# Antibody variants against a MerR-type helix-turn-helix protein

An arginine on one of the target's helices sits between two antibody aspartates, one from each chain, with a leucine right beside it. The target is an HTH merR-type domain-containing protein from Chloroflexota, and the binder is an antibody Fv.

Target sequence: MPENSDGAWYIISVAAQRAEVHEQTLRHYERLGLIAPARKGNSPHSPRLYSDNDIERVIHIRSLMRDLGVNLAGVEAILHMKDRMERMQEELEQEMISLREQHASETRRLKDIIERLQRGSLS

Starting design: VH: QVQLVQSGAEVKKPGASVKVSCKASGYTISSYVLNWMRQAPGQGLEWMGWIWGSLGRTTYADKFQGRVTFTLDTSISTAYMELSRLRSDDTAVYYCARADEWSYDYLAYWGQGTLVTVSS VL: DVVMTQSPLSLPVTLGQPASISCRSSQSLEEYDGTPYLHWYLQKPGQSPQLLIYLASKRASGVPDRFSGSGSGTDFTLKISRVEAEDVGVYYCMQTFETPDTFGQGTKLEIK

Co-folded model of the target and the binder:
């Protein structure tokens, strides 16, 4: 049996029913790399088994198509742009952290200089 | 109407590259999987792979991996197949083909074919 | 890779007579629900291939009802009930169950 640590495995007819799509849609999404169903046992020639995660991905893709009125290629582009935006946000956060660290280091350096100058003037 | 029009015949020497074009009309080229096949003279059909999406995602048959590149230029609704390091056994008619509207497993629309002759 | 074997490779037929073409795969082309990923194409002389039958038994748009497909598992058949002159060409089966997609060798149908 294919391994799925947290859920059930579904044959294509059941997976399609649960995702409310035609079976050919699941095959299409697999060929495009949008889902990766497992194979039974060690045989690469066995029919496909779909996980809960596969079904959830299909439902998500279909909801984007419905809600945004875009086709599958449009969903792909949207998900790509979302990934780019998330990377940009992470890059900005890292730049802000680096600038804060730079500022803190410079502030400590300047305070140390001021303290030495003050000590020297008392002495 | 969906139509696929390919570039004209080409003659190449071994070791060269060829770039075959496939211009789509009647639909948005990036919205559907576009398959590439070839057929050597007097021989059967051989699947080479496919391309789809605005990002140009590809799958290549293992036999062609490393020698073939599929690309899309959506601004002119045109797909390209480039095959490098040509050999005499690459002489074939090359076809682009698209699946039907709601399934991408079977090929409803075919280009007219492009003969590529590799001669020494 | 899935090997597709067609028979016969050459099929001379008298006009108006039936024709039958066999396609056998090296492995089952069916999902658990029985859906067969096997398709038939006709390539008329000097033309690109055209889709005849998809999913073993469903006729493509515009294909006459004298064409029918059947079969399951590893054995599939294309039948023409009454051959017409326009049916001349090479018939190919194709599987899309496993990547890479593969074709049979072709069956050349000729009027004798």
């Amino acid at each position: 049996m294919p391994e799925n640590s947290d859920g059930a495995w579904y044959i294509i007819s059941v997976a399609a029913q649960r995702a409310e799509v035609h079976e050919q849609t699941l095959r299409h999404y697999e060929r495009l790399g949008l889902i990766a169903p497992a194979r039974k046992g060690n045989s690469p020639h066995s029919p496909r088994l779909y996980s809960d995660n596969d079904i959830e991905r299909v439902i998500h893709i279909r909801s984007l198509m419905r809600d945004l009125g875009v086709n599958l290629a449009g969903v792909e582009a949207i998900l790509h742009m979302k990934d780019r935006m998330e990377r940009m946000q992470e890059e900005l956060e890292q730049e802000m952290i680096s600038l804060r660290e730079q500022h803190a280091s410079e502030t400590r350096r300047l305070k140390d200089i001021i303290e030495r100058l003050q000590r020297g003037s008392l002495s | 109407q969906v139509q696929l029009v390919q570039s004209g015949a080409e003659v190449k020497k071994p070791g060269a590259s060829v770039k075959v074009s496939c211009k789509a009309s009647g639909y948005t080229i990036s919205s559907y999987v576009l398959n590439w096949m070839r057929q050597a003279p007097g021989q059967g059909l051989e699947w080479m792979g496919w391309i789809w999406g605005s990002l140009g995602r590809t799958t290549y048959a293992d036999k062609f991996q490393g020698r073939v590149t599929f690309t899309l230029d959506t601004s002119i609704s045109t797909a390209y197949m480039e095959l490098s390091r040509l050999r005499s056994d690459d002489t074939a008619v090359y076809y682009c083909a698209r699946a039907d509207e709601w399934s991408y497993d079977y090929l409803a629309y075919w280009g007219q074919g492009t003969l590529v002759t590799v001669s020494s | 890779d899935v090997v597709m074997t067609q028979s016969p490779l050459s099929l001379p037929v008298t006009l108006g007579q039936p024709a039958s073409i066999s396609c056998r795969s090296s492995q089952s082309l069916e999902e658990y629900d029985g859906t067969p990923y096997l398709h038939w194409y006709l390539q008329k002389p000097g033309q690109s291939p055209q889709l005849l039958i998809y999913l073993a038994s469903k006729r493509a748009s515009g294909v006459p009802d004298r064409f029918s497909g059947s079969g399951s598992g590893t054995d599939f058949t294309l039948k023409i009930s009454r051959v017409e002159a326009e049916d001349v060409g090479v018939y190919y089966c194709m599987q899309t169950f496993e990547t890479p997609d593969t074709f049979g060798q072709g069956t050349k149908l000729e009027i004798k």

Every structure and binding outcome here comes from computation, and nothing is measured. Binder residues are marked heavy or light, and numbering runs sequentially along each chain instead of following an antibody scheme.

## Heavy R57->K

Can lysine stand in for arginine in CDR-H2? Predicted affinity decreases. Heavy R57 forms a salt bridge with target E76, while the lysine variant cannot be placed reliably. Since the charge is unchanged, arginine's reach or hydrogen-bonding geometry may matter.

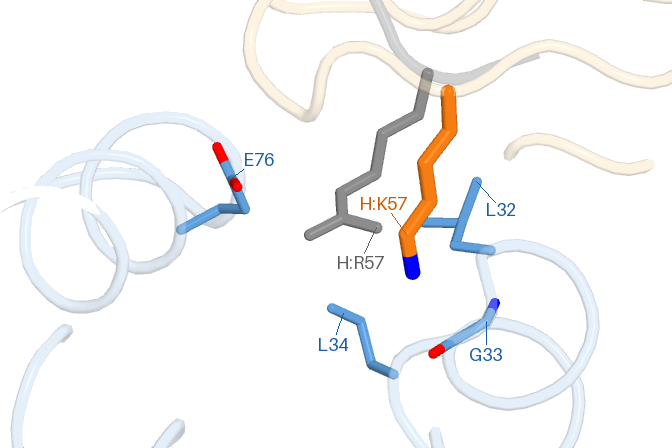
Heavy R57->K, with the old side chain gray, the new one orange and target L32, G33, L34 and E76 blue. Here and below, any dashes link polar atoms that lie close in one sampled model; the text counts only contacts that most of the models share.

## Heavy W52->Y + light Y32->D

What follows from a smaller ring in CDR-H2 and an acid in CDR-L1? The variant is predicted to bind worse. Beforehand, heavy W52 rests against target L32, L72 and E76, and light Y32 against target I11, P47 and L49. Both largely nonpolar patches may suffer, but the new structure is too uncertain to tell.

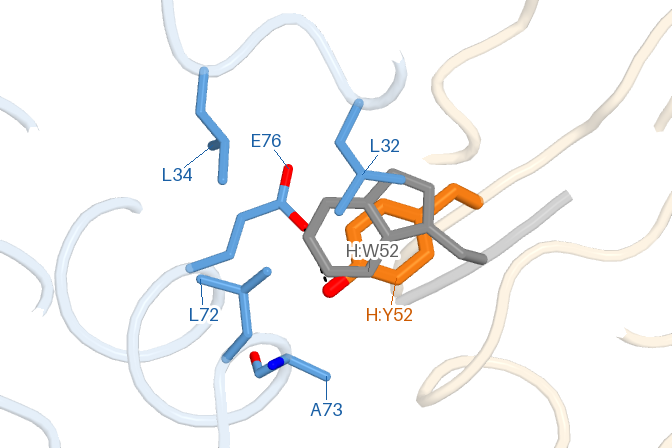
Heavy W52->Y beside target L32, L72, A73 and E76.

## Heavy V33->L + heavy S54->G

What if a CDR-H1 side chain grows while one in CDR-H2 disappears? Predicted affinity increases, making this the best design so far. Heavy L33 keeps valine's contact with target L32 and also reaches target R31. Heavy G54 gives up a backbone hydrogen bond to target E76 and only grazes target A73. The added packing may outweigh that loss, though neither substitution is tested alone.

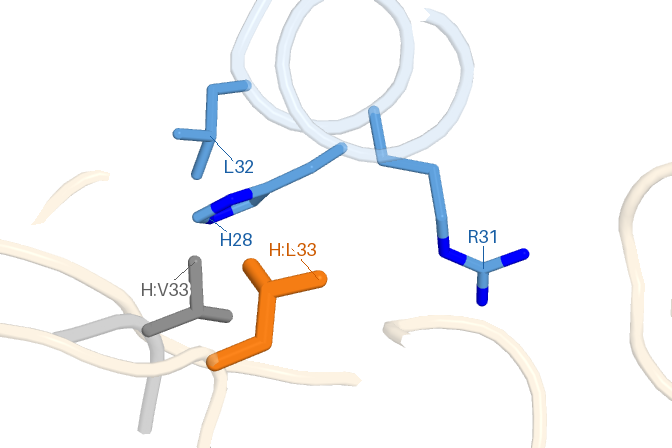
Heavy V33->L with target H28, R31 and L32.

## Light Y37->D + light E98->Q

How does adding an acid in CDR-L1 and neutralizing one in CDR-L3 play out? Predicted affinity is far lower. In the best design so far, light Y37 lies against target R27, and light E98 touches target P44 and hydrogen-bonds to target H45. The variant yields no dependable structure, leaving the cause open.

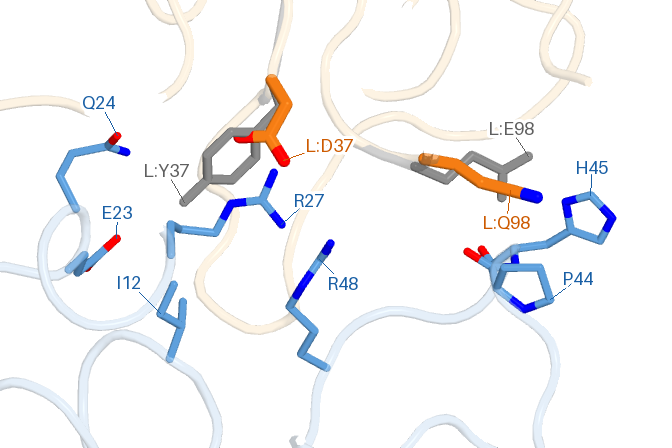
Light Y37->D + light E98->Q, overlaid on the earlier design's pose, near target R27, P44 and H45.

## Heavy L55->H + heavy R57->K + light Y37->G

What do histidine and lysine in CDR-H2 do alongside glycine in CDR-L1? Together they are predicted to diminish binding sharply. Heavy L55 and R57 both meet target E76 before the change, and glycine removes the ring that covers target R27. Both sites may be weakened, but the new contacts cannot be read with confidence.

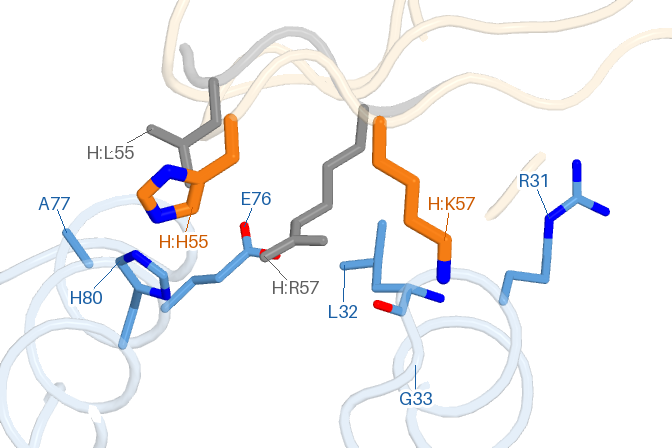
Heavy L55->H + heavy R57->K near target L32, E76 and H80.

## Heavy S31->D + heavy W102->P + light Y32->S

What happens when CDR-H1 gains an acid while CDR-H3 and CDR-L1 each shed an aromatic residue? Predicted affinity is higher, and all three substitutions carry forward. Heavy D31 hydrogen-bonds to target N71, where serine has no lasting contact. Light S32 loses target L49 but hydrogen-bonds to the backbone of target I12 and R48. Heavy 102 hardly meets the target in either form, though proline may reshape the loop, since heavy S103 now touches target H28. Their separate contributions are unknown.

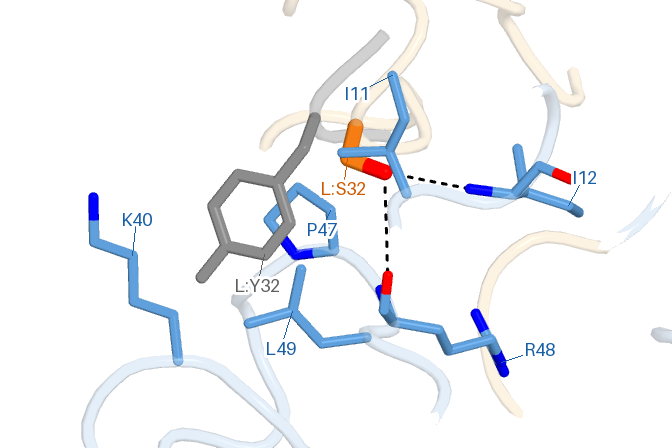
Light Y32->S among target I11, I12, P47, R48 and L49.

## Heavy W52->Y + heavy P102->W + heavy Y104->F

How do three aromatic substitutions across CDR-H2 and CDR-H3 fare? Predicted affinity decreases. Heavy Y52 keeps target L32 and L72 but loses target A73 and E76. Heavy 104 shifts from target Q24 to H28, while heavy W102 only brushes target Q24. The hydrogen bond from heavy D31 to target N71 also goes, so several losses may contribute.

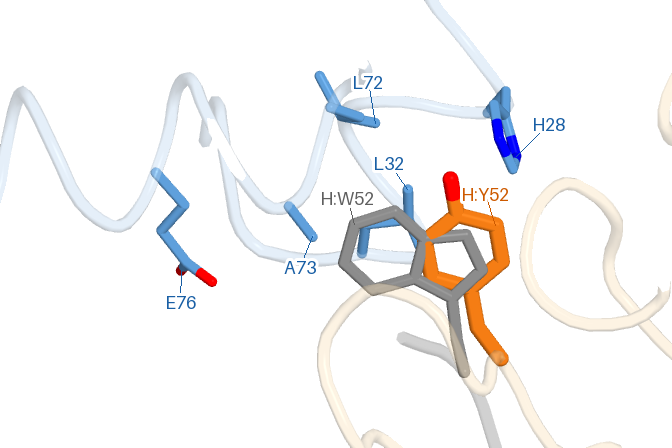
Heavy W52->Y with target H28, L32, L72, A73 and E76.

## Light E98->N

Does a shorter, neutral side chain suit this CDR-L3 position? It is predicted to boost binding and is kept. In the preceding design, light E98 forms salt bridges with target R39 and R48. Asparagine instead hydrogen-bonds to target R39 and the backbone of target P44. A compact amide, able to both donate and accept hydrogen bonds, seems to fit this loop better than an opposite charge.

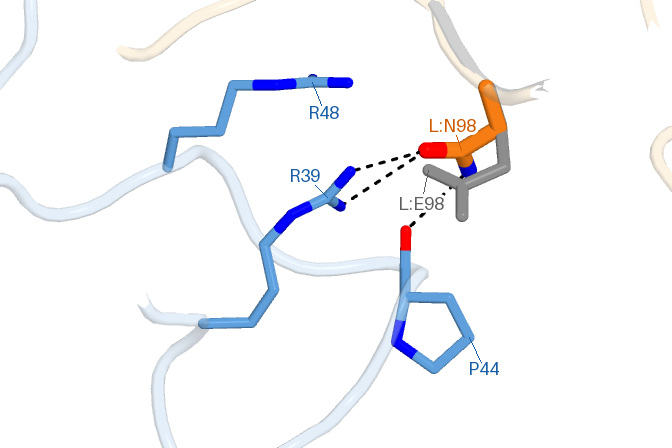
Light E98->N beside target R39, P44 and R48.

## Heavy W52->Y + light S32->Y

What about tyrosine in both CDR-H2 and CDR-L1? The pair is predicted to bind better and becomes the best design so far. Light Y32 regains target L49 alongside target I11 and P47. Heavy Y52 retains only target L32 from tryptophan's contacts, while heavy L55 now meets that leucine too. Fuller coverage of the target loop may explain the gain. Heavy Y52 also appears in two losing variants, so its own value is unclear.

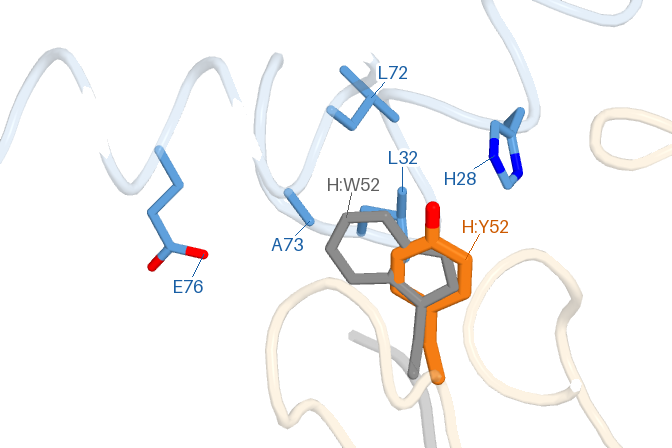
Heavy W52->Y shown against target L32, L72, A73 and E76.

## Heavy R57->E

What does reversing a charge in CDR-H2 do? Predicted affinity is lower. Heavy R57 at this stage hydrogen-bonds to the backbone of target L32. Glutamate loses that bond and sits close to target E76, where the like charges probably repel.

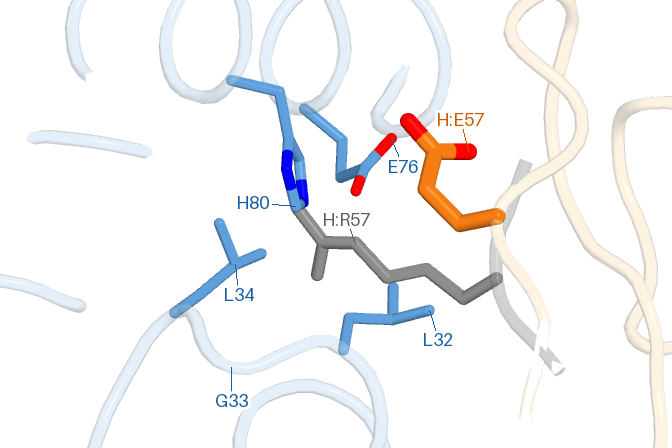
Heavy R57->E near target L32, L34, E76 and H80.

## Light Y32->S + light N98->E

What if serine and glutamate return to the light chain? Predicted affinity decreases. Light S32 loses target L49, and light E98 trades asparagine's hydrogen bonds for salt bridges with target R39 and R48. This agrees with the earlier preference for asparagine, although the missing ring may contribute too.

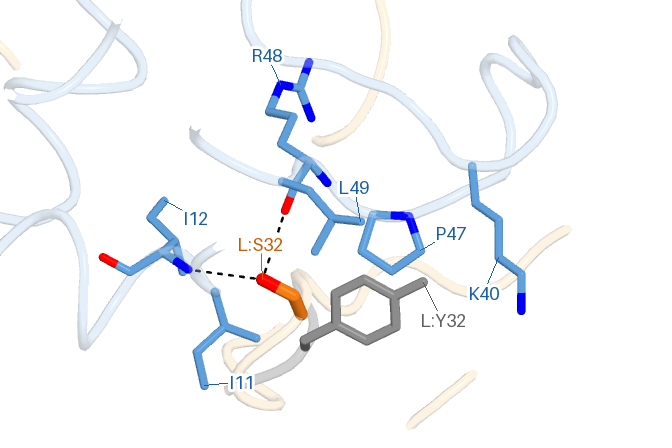
Light Y32->S with target I11, P47, R48 and L49.

## Heavy L55->I + light Y32->D + light N98->Q

How do a leucine isomer, an acid and a longer amide combine? The variant is predicted to bind far worse. Heavy I55 loses target L34, and light D32 loses target L49 while gaining a salt bridge with target K40. Light Q98 touches target P44 but lacks asparagine's hydrogen bonds. The new charge pair apparently cannot offset the combined losses.

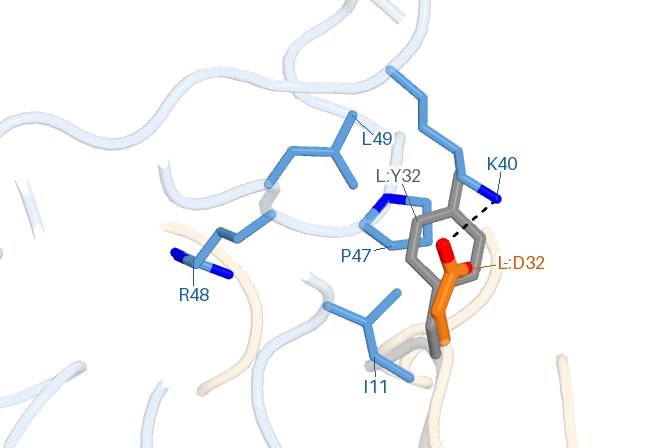
Light Y32->D among target I11, K40, P47 and L49.

## Heavy R57->V + light D101->L

Can nonpolar side chains replace charges in CDR-H2 and CDR-L3? Predicted affinity decreases steeply. Heavy V57 only skims target R31 and L32, without arginine's bond to the backbone. Light L101 forfeits the salt bridge with target R31 and finds no stable contact. Losing these polar partners is a likely cause, with each one's share unknown.

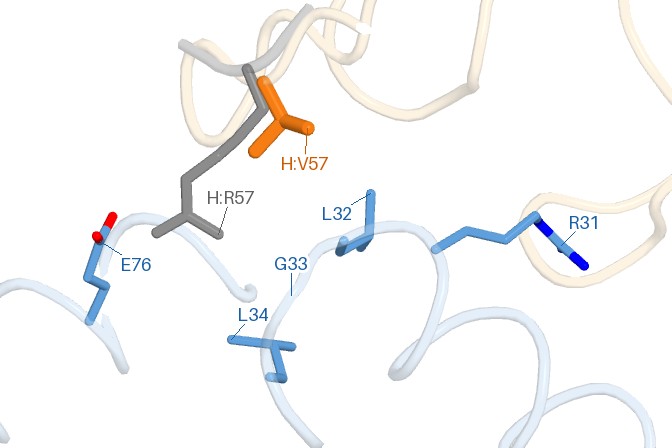
Heavy R57->V beside target R31, L32 and E76.

## Heavy Y52->M + light Q27->S

What comes of methionine in CDR-H2 and serine in CDR-L1? They are predicted to diminish binding. Heavy M52 still lies against target L32. Light S27 keeps target H45 but loses glutamine's hydrogen bond to the backbone of target P44. Either the shorter reach or the missing aromatic ring could be responsible.

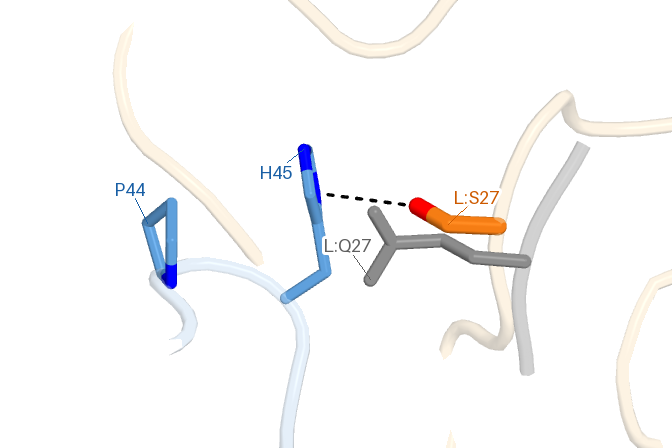
Light Q27->S with target P44 and H45.

## Light Y37->D

How does this CDR-L1 aspartate fare alone? Predicted affinity is lower. Tyrosine's packing against target R27 gives way to a salt bridge, while light T35 loses its hydrogen bond to target E23 and light F97 stops packing against target P47. The ring may support these neighboring contacts, consistent with the poorer predictions for every variant that removes it.

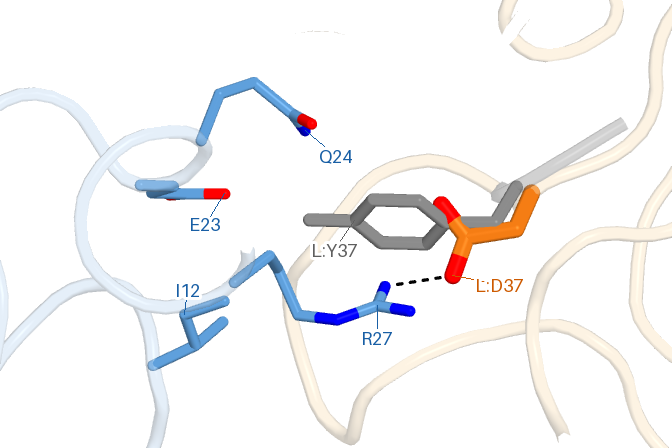
Light Y37->D near target I12, E23, Q24 and R27.

## The final design and what the target wants

The best design overall carries heavy S31->D + heavy V33->L + heavy W52->Y + heavy S54->G + heavy W102->P + light E98->N. Its predicted affinity is far higher than the starting design's, and its interface is modelled with confidence.

Final design: VH: QVQLVQSGAEVKKPGASVKVSCKASGYTISDYLLNWMRQAPGQGLEWMGWIYGGLGRTTYADKFQGRVTFTLDTSISTAYMELSRLRSDDTAVYYCARADEPSYDYLAYWGQGTLVTVSS VL: DVVMTQSPLSLPVTLGQPASISCRSSQSLEEYDGTPYLHWYLQKPGQSPQLLIYLASKRASGVPDRFSGSGSGTDFTLKISRVEAEDVGVYYCMQTFNTPDTFGQGTKLEIK

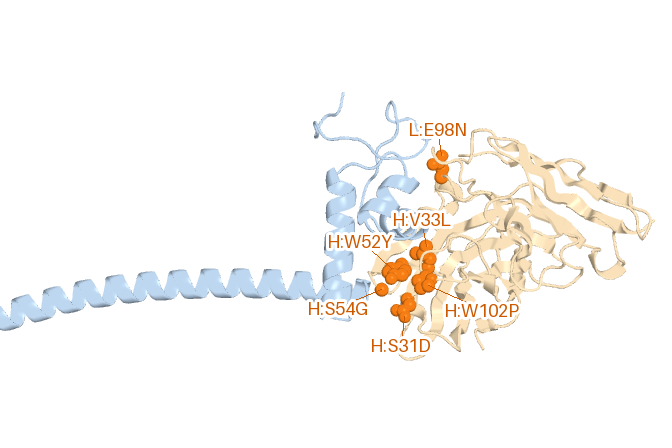
The whole final complex, with the target pale blue, the binder pale orange and side chains that differ from the start as orange spheres.

On the target's helices, the predictions favor aromatic or nonpolar side chains at heavy 50, 52 and 55 around target L32, with arginine at heavy 57 bonding to its backbone. The favored designs keep aspartates at heavy 105 and light 101 paired with target R31, and tyrosine at light 37 against target R27.

On the target's loops, they favor tyrosine at light 32 across target I11, P47 and L49, glutamine at light 27 by target P44 and H45, and asparagine at light 98 by target R39 and P44. Only the preferences at heavy 57, light 37 and light 98 rest on single substitutions.

The predictions argue against an acid near target E76, against stripping a charged partner from target R31, and against trading packed rings or well-placed hydrogen bonds for salt bridges at light 32, 37 or 98.